User: The target is a DUF4912 domain-containing protein from Bacteroidota.

Target sequence: MGSTGTVIEPVKVKPAIDLDTLVALNPALANDSYVYVHCNFRNRWRGMLIRIWSTTYLIDQATGAKSRLVHAENITLAPVWTMVPDKRDYSFLLIFEALPQSCKVFELLEDIPQAGGFHVGAILRNPSDVYHVDLT

Starting antibody Fv, numbered sequentially along each chain: VH: QVQLKESGPGLVAPSQSLSITCTVSGFSLTDHTVNWVRQPPGKGLEWLGMIDRRGSTSYNSALKSRLSISKDNSKSQVFLKMNSLHTDDTARYYCARLEQRIIEYWGQGTTLTVSS VL: DIQMTQSPASLSASVGETVTITCRASGNINNFLAWYQQKQGKSPQLLVYYADNLFDGVPSRFSGSGSGTQYSLKINSLQPEDFGSYYCQHSFDNPYTFGGGTKLEIK

In silico complex, binder last:
């Protein structure tokens, strides 16, 4: 359904992204304290275009602390568009800076000047910091 | 089945305020943006504004000072409020669901007449 | 705000003819354009989205085209049920303005 803020907690699997490549993009990633959010975009349209804005955050609900987006795989950053295959779901990965150690519940927010940025609320913190969310 | 239905007062005097309710079913207001559109008799469609799933609003620039859109997610209701009504506000008012920049589902509309 | 200029405002045609309705945007809308059909007394119904994608169930005699600021809706072999009003709308940025409409009448 639209804002699919329901998080289904899968078996904990880190993405198969080359860590050396990630460290080259952001050396702070060397400590692998990052938060991995696997996104499944539910698409029932033809010619669909999606993108991700660099102003995308994880937000600790208790404190309001923001964890910044550090890498987006299989999706382009605004203003460049990614074409989604017609009427097919589309998977991409967002990697964020660490959440605060005290964080128990957080949300994913794409903060954009228009309506309709991606949003997933009430995500329960798990031990692996690997998440799978559905977007529409 | 996705449905939207508008309800409002029908007839209102000039200078008074309007409230129209859009009741939705078949989807959650936390998942979709709802638009308001109006159509004066015999004229074209005019976009009024929208409220997104987080409750953020956008409005038609010419009407912004008189419009307010809000919602109650638990009641599946979206509200359009308009102050300082003129006879030019006579129109059929629609709510419609936006998904990925596309409006597929429209309500049937409700007619507002502004007359003394 | 991006303005949509739709033409013609009205059009008379016979069953079997081909007609074209155009919309011009005052700025680039990146193919975020939809076409709607509205029968008298009814709500608008989606025909085309993202400029050239035909919505499910819409007859193939309808087609959309265009890019940038110039867009068209073409109706081949008009049928009696095609008479009514047509509107374009962009969804690039708020406000999502409509064109002024085209009334398609039987000749």
């Amino acid at each position: 359904m639209g804002s699919t803020g329901t998080v289904i907690e899968p078996v904990k699997v880190k993405p198969a992204i080359d860590l050396d490549t990630l460290v080259a993009l952001n050396p702070a990633l060397a400590n692998d304290s990052y938060v991995y959010v696997h996104c499944n975009f539910r698409n029932r349209w033809r010619g669909m275009l999606i993108r991700i804005w660099s102003t995308t955050y994880l937000i600790d609900q208790a404190t309001g602390a923001k964890s910044r987006l550090v890498h987006a795989e299989n999706i382009t950053l605004a203003p460049v568009w990614t074409m989604v295959p017609d009427k097919r779901d589309y998977s991409f990965l967002l990697i964020f800076e660490a959440l605060p150690q005290s964080c128990k519940v957080f949300e994913l927010l794409e903060d954009i000047p228009q309506a309709g940025g991606f949003h997933v609320g009430a995500i329960l913190r798990n031990p692996s910091d690997v998440y799978h969310v559905d977007l529409t | 089945q996705v449905q939207l239905k508008e309800s409002g007062p029908g007839l209102v005097a000039p200078s008074q305020s309007l409230s129209i309710t859009c009741t939705v079913s078949g989807f959650s207001l936390t998942d979709h943006t709802v638009n308001w559109v109006r159509q004066p008799p015999g004229k074209g469609l005019e976009w009024l504004g929208m409220i997104d799933r987080r409750g953020s609003t956008s409005y038609n620039s010419a009407l912004k000072s008189r419009l307010s859109i809000s919602k109650d997610n638990s009641k599946s209701q979206v509200f359009l409020k308009m102050n300082s009504l003129h006879t030019d506000d006579t129109a059929r008012y629609y709510c419609a669901r936006l998904e990925q920049r596309i409006i597929e589902y429209w309500g049937q509309g409700t007619t507002l007449t502004v007359s003394s | 705000d991006i303005q949509m200029t739709q033409s013609p405002a009205s059009l008379s045609a016979s069953v079997g003819e081909t007609v074209t309705i155009t919309c011009r945007a005052s700025g680039n809308i990146n193919n975020f354009l939809a076409w709607y059909q509205q029968k008298q007394g009814k709500s608008p119904q989606l025909l085309v989205y993202y400029a050239d994608n035909l919505f499910d169930g819409v007859p193939s005699r309808f087609s959309g085209s265009g890019s940038g600021t110039q867009y068209s809706l073409k109706i081949n072999s008009l049928q009696p049920e095609d008479f009514g009003s047509y509107y374009c709308q962009h969804s690039f940025d708020n406000p999502y303005t409509f064109g002024g409409g085209t009334k398609l009448e039987i000749k």

All structures and outcomes here are computed predictions, not measurements.

What would you expect VH Tyr105Phe with VL Phe32Leu, Tyr49Asn and Asp56Thr to do to binding?

Reply: Probably weaken it greatly. VL Tyr49 lies against target Trp45 and Arg46 and hydrogen-bonds to the Arg46 backbone; asparagine keeps only Trp45. VL Leu32 loses target Trp81, VL Thr56 loses a salt bridge to target Lys87, and the pose shifts. Smaller side chains may cover this surface poorly.

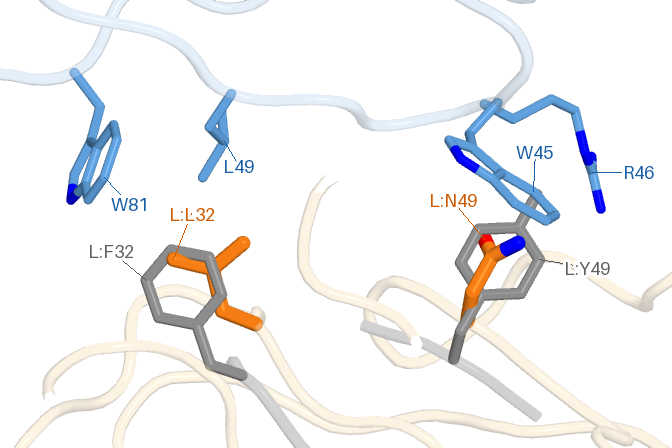
VL Tyr49Asn and Phe32Leu (old side chains gray, new orange) near target Trp45, Arg46, Leu49 and Trp81 (blue). In every panel, a dashed line is a polar contact in that particular model; the text follows the consensus of the predictions, so the two can differ.

User: Is the VH Phe27Ser, Asp52Asn variant stronger or weaker than the reference, our best design so far?

Reply: Weaker, by prediction. VH position 27 makes no lasting contact either way. VH Asp52 rests against target Ala115, which asparagine does not, and VH Glu99 also loses its hold on target Trp45.

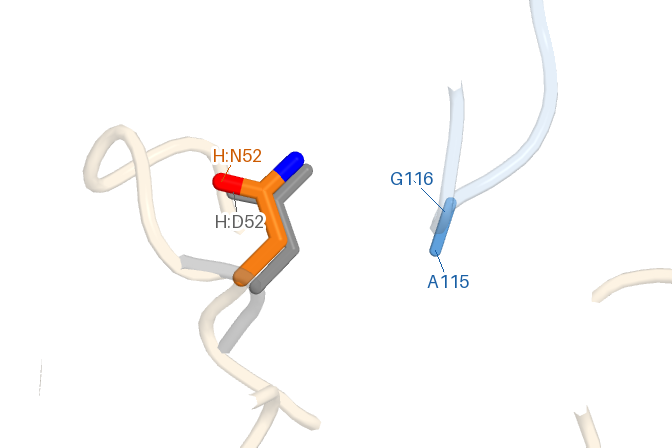
VH Asp52Asn with target Ala115 and Gly116.

User: Are VH Gly26Arg and Gln100Tyr with VL Tyr49Phe and Phe55Gln bad news for binding?

Reply: Yes, predicted binding suffers. VH Tyr100, in CDR-H3, reaches target Ile50 and Phe118 but gives up Trp45, as does VL Gln55. VL Phe49, lacking the hydroxyl, loses target Arg46. Thinner coverage of Trp45 and Arg46 may outweigh the new contacts.

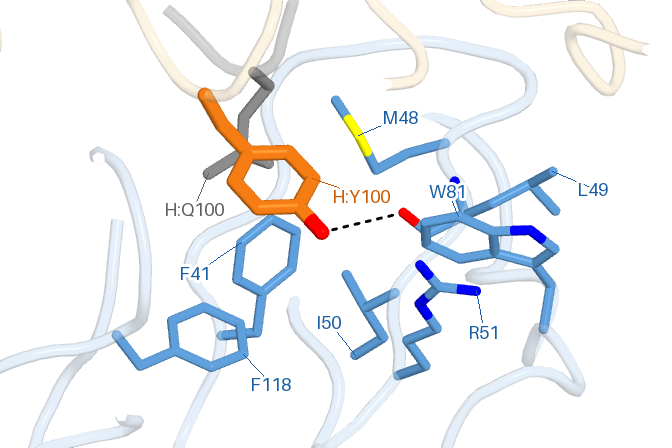
VH Gln100Tyr among target Phe41, Met48, Ile50 and Phe118.

User: What should VH Ser28Gly and Glu104Gln with VL Tyr49Arg do to binding?

Reply: Probably weaken it sharply. No reliable pose emerges, so the new contacts are unknown. VH Glu104Gln removes the charge that pairs with target Arg44, and VL Tyr49Arg puts a positive charge where tyrosine meets target Arg46. Either could be costly.

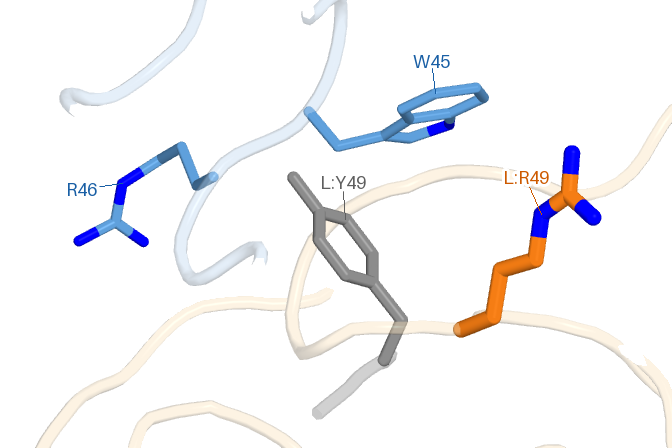
VL Tyr49Arg with target Trp45 and Arg46.

User: Does VH Phe27Val and Arg54Gln with VL Leu54Tyr bind more or less strongly than the reference?

Reply: Less strongly, as modelled. VH Arg54, in CDR-H2, spans target Leu109 and His119; glutamine keeps only His119. VL position 54 loses a faint touch on target Arg46. The pose also moves, taking VH Asp52 off target Ala115, so the cause is hard to place.

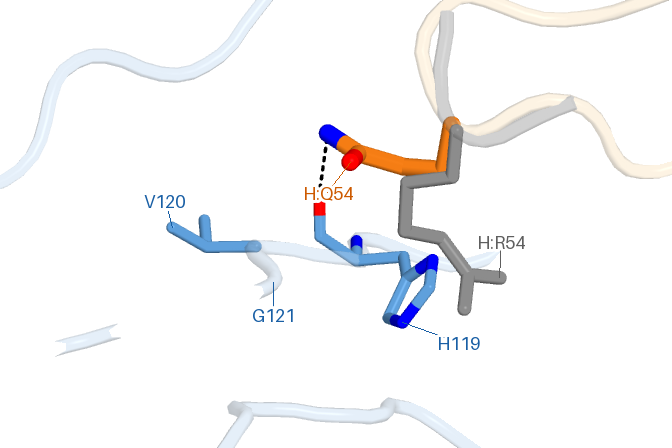
VH Arg54Gln near target His119, Val120 and Gly121, with the old binder laid onto the new pose.

User: Do VH Asp31Phe and Arg54Ile hurt binding?

Reply: No, the prediction is about level, and the reference stays. VH Phe31 only grazes the target, as aspartate does. VH Ile54 keeps target His119 and loses Leu109, suggesting that neither the Leu109 contact nor a positive charge is essential here.

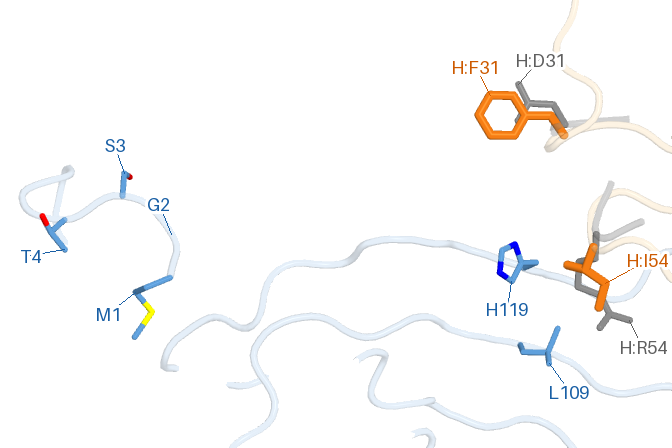
VH Arg54Ile and Asp31Phe with target Leu109, His119 and Met1 through Thr4.

User: What do you expect from VL Phe55Leu and Asn94Gln?

Reply: Probably stronger binding, so this variant becomes the reference. VL Asn94, in CDR-L3, hardly reaches target Ala115. Glutamine, one carbon longer, settles against target Gln114 and Ala115 and hydrogen-bonds with both. VL Leu55 loosens contact with target Trp45, while VH Gln100 gains a hydrogen bond to it. The firmer grip at Gln114 and Ala115 is the likeliest benefit, though it is not tested alone.

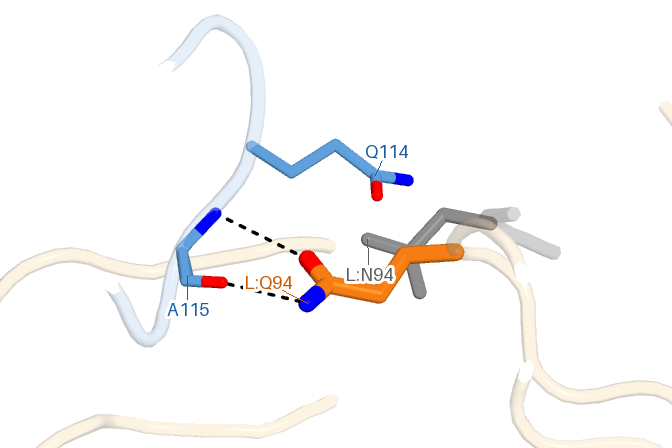
VL Asn94Gln with target Gln114 and Ala115.

User: Is VH Arg53Lys with VL Asn30His and Phe92Val stronger or weaker than that reference?

Reply: Stronger, by prediction, and all three replacements carry forward. VL His30 rests against target Trp81, which asparagine only brushes, and a ring may suit that flat indole. VH Lys53 keeps arginine's hydrogen bonds to target Thr136 but leaves His119. VL position 92 remains marginal.

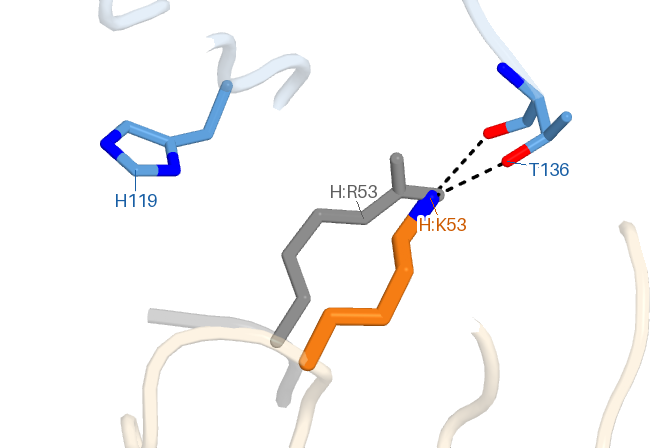
VH Arg53Lys with target His119 and Thr136.

User: Are VH Arg101Thr and VL Gln94Arg bad news?

Reply: Yes, predicted binding falls steeply. VL Arg94 trades glutamine's contacts with target Gln114 and Ala115 for a hydrogen bond to the Pro113 backbone, and VH Thr101 loses a slight contact with target Trp81. The pose shifts and VH Asp52 leaves target Gly116. Arginine may be too long for position 94.

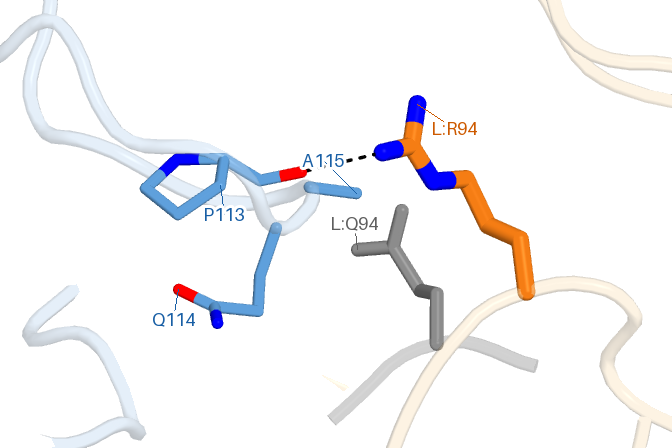
VL Gln94Arg with target Pro113, Gln114 and Ala115.

User: What would VL Asn31Val and Gln94Pro do to binding?

Reply: Probably weaken it a great deal. VL position 31 has no stable contact before or after. VL Pro94 still touches target Gln114 but loses Ala115 and the hydrogen bonds, consistent with proline having neither a backbone NH nor a polar side chain. VH Asp52 again leaves target Gly116.

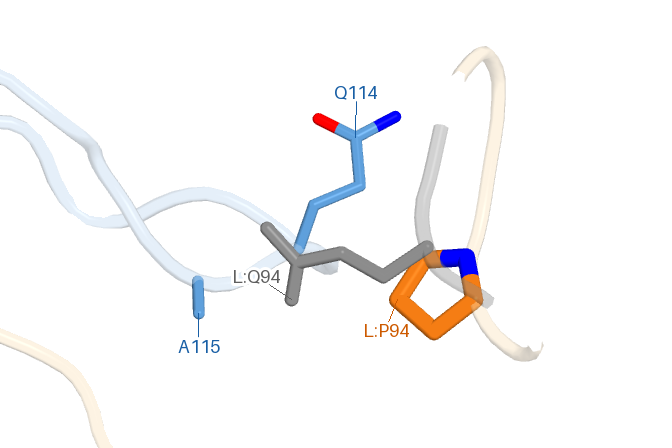
VL Gln94Pro with target Gln114 and Ala115.

User: Is the VH Arg54Lys, Arg101Leu variant stronger or weaker than the reference?

Reply: Much weaker, as computed. VH Lys54 keeps target Leu109 and His119, and VH Leu101 loses only a glancing contact with target Trp81. The contacts do not explain so large a drop.

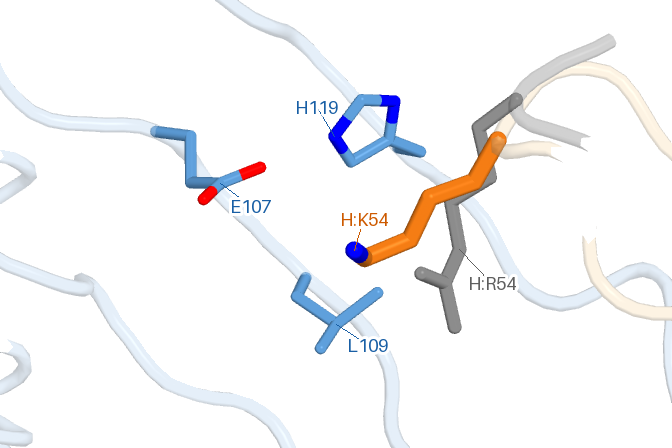
VH Arg54Lys with target Glu107, Leu109 and His119.

User: Do VH Met50Thr and VL Gln94Glu harm binding?

Reply: Yes, predicted binding suffers badly. VL Glu94 retains glutamine's hydrogen bonds but no longer fits closely against target Ala115, and the shorter VH Thr50 largely withdraws from that alanine too. Uncovering its methyl group, or placing a charge beside it, may be the cost.

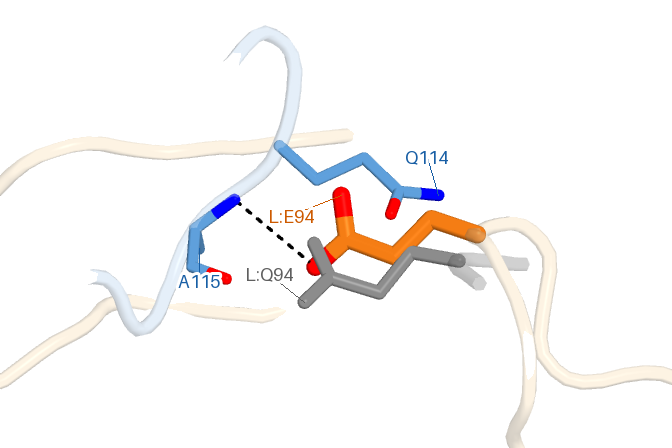
VL Gln94Glu with target Gln114 and Ala115.

User: How would you expect VH Arg54Lys and Gln100Phe to affect binding?

Reply: They probably weaken it. VH Lys54 again keeps arginine's contacts. VH Phe100 still meets target Phe41, Met48 and Thr136, but loses Trp45 and cannot reproduce glutamine's hydrogen bonds to it and the Arg42 backbone. As with tyrosine, a bulky ring may fit this spot less well than a flexible amide.

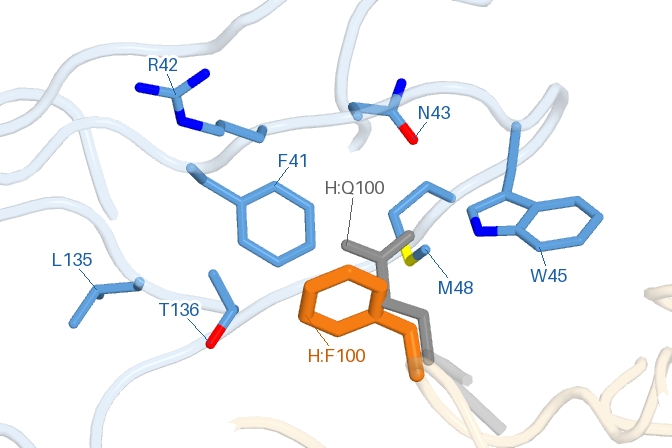
VH Gln100Phe among target Phe41, Arg42, Trp45, Met48 and Thr136.

User: Is VH His32Tyr, Ser56Val, Leu98Glu and Ile103Met stronger or weaker than the reference?

Reply: Stronger, by prediction, and it becomes the reference. Only VH position 56 steadily touches the target, where valine offers Ala115 a more hydrophobic neighbor than serine. The other replacements could shape the loops or alter the overall charge. VH Gln100 loses its hydrogen bond to target Trp45, and the contacts alone do not account for the gain.

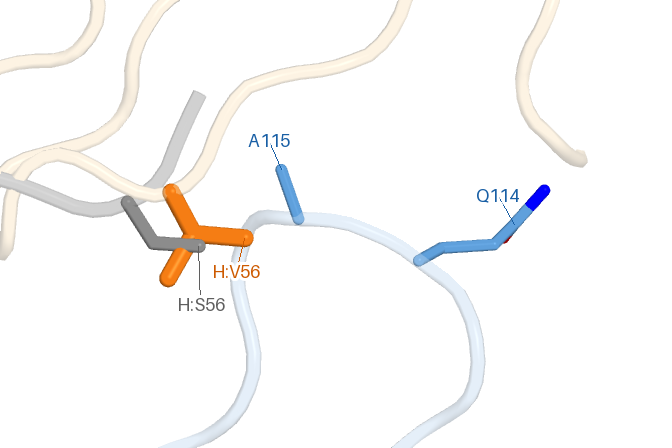
VH Ser56Val with target Gln114 and Ala115.

User: Which design is best overall?

Reply: That latest variant, which has a confidently modelled interface and is predicted to bind far better than the start. It carries VH His32Tyr, Arg53Lys, Ser56Val, Leu98Glu and Ile103Met, with VL Asn30His, Phe55Leu, Phe92Val and Asn94Gln.

Final sequence: VH: QVQLKESGPGLVAPSQSLSITCTVSGFSLTDYTVNWVRQPPGKGLEWLGMIDKRGVTSYNSALKSRLSISKDNSKSQVFLKMNSLHTDDTARYYCAREEQRIMEYWGQGTTLTVSS VL: DIQMTQSPASLSASVGETVTITCRASGNIHNFLAWYQQKQGKSPQLLVYYADNLLDGVPSRFSGSGSGTQYSLKINSLQPEDFGSYYCQHSVDQPYTFGGGTKLEIK

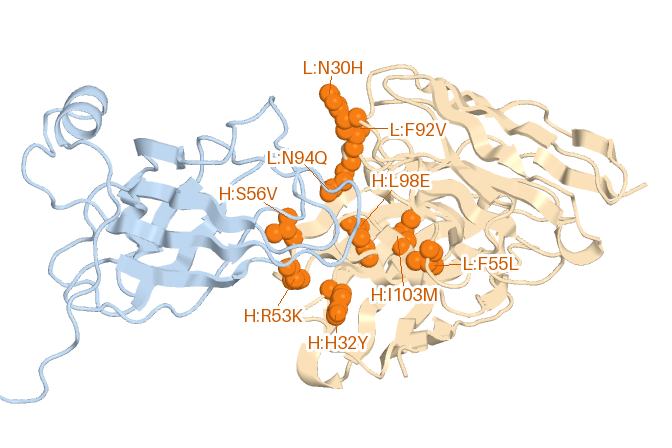
The final complex, with the target pale blue, the binder pale orange and side chains that differ from the start as orange spheres.

User: What does this target want from a binder?

Reply: The predictions favor a close fit around two target loops, though replacements come in groups, so individual preferences are inferences. On the loop from Arg44 to Leu49, they favor acidic VH Glu99 and Glu104 for target Arg44, VL Tyr49 for Trp45 and Arg46, and VL Tyr50 for Gly47 and Met48. VH Gln100 supplies a flexible amide among target Phe41, Trp45 and Met48. Nearby, rings at VL positions 30 and 32 cover target Trp81.

On the loop from Gln114 to Gly116, they favor neutral, hydrogen-bonding VL Gln94, with VH Met50, Asp52 and Val56 around target Ala115. VH Lys53 adds hydrogen bonds to target Thr136, while VH position 54 appears to tolerate isoleucine.

The predictions argue against replacing VL Tyr49, neutralizing VH Asp52 or Glu104, putting an aromatic ring at VH position 100, or putting a charge or proline at VL position 94. VH Arg101 also seems worth keeping despite its sparse contacts, since both variants that replace it fare far worse.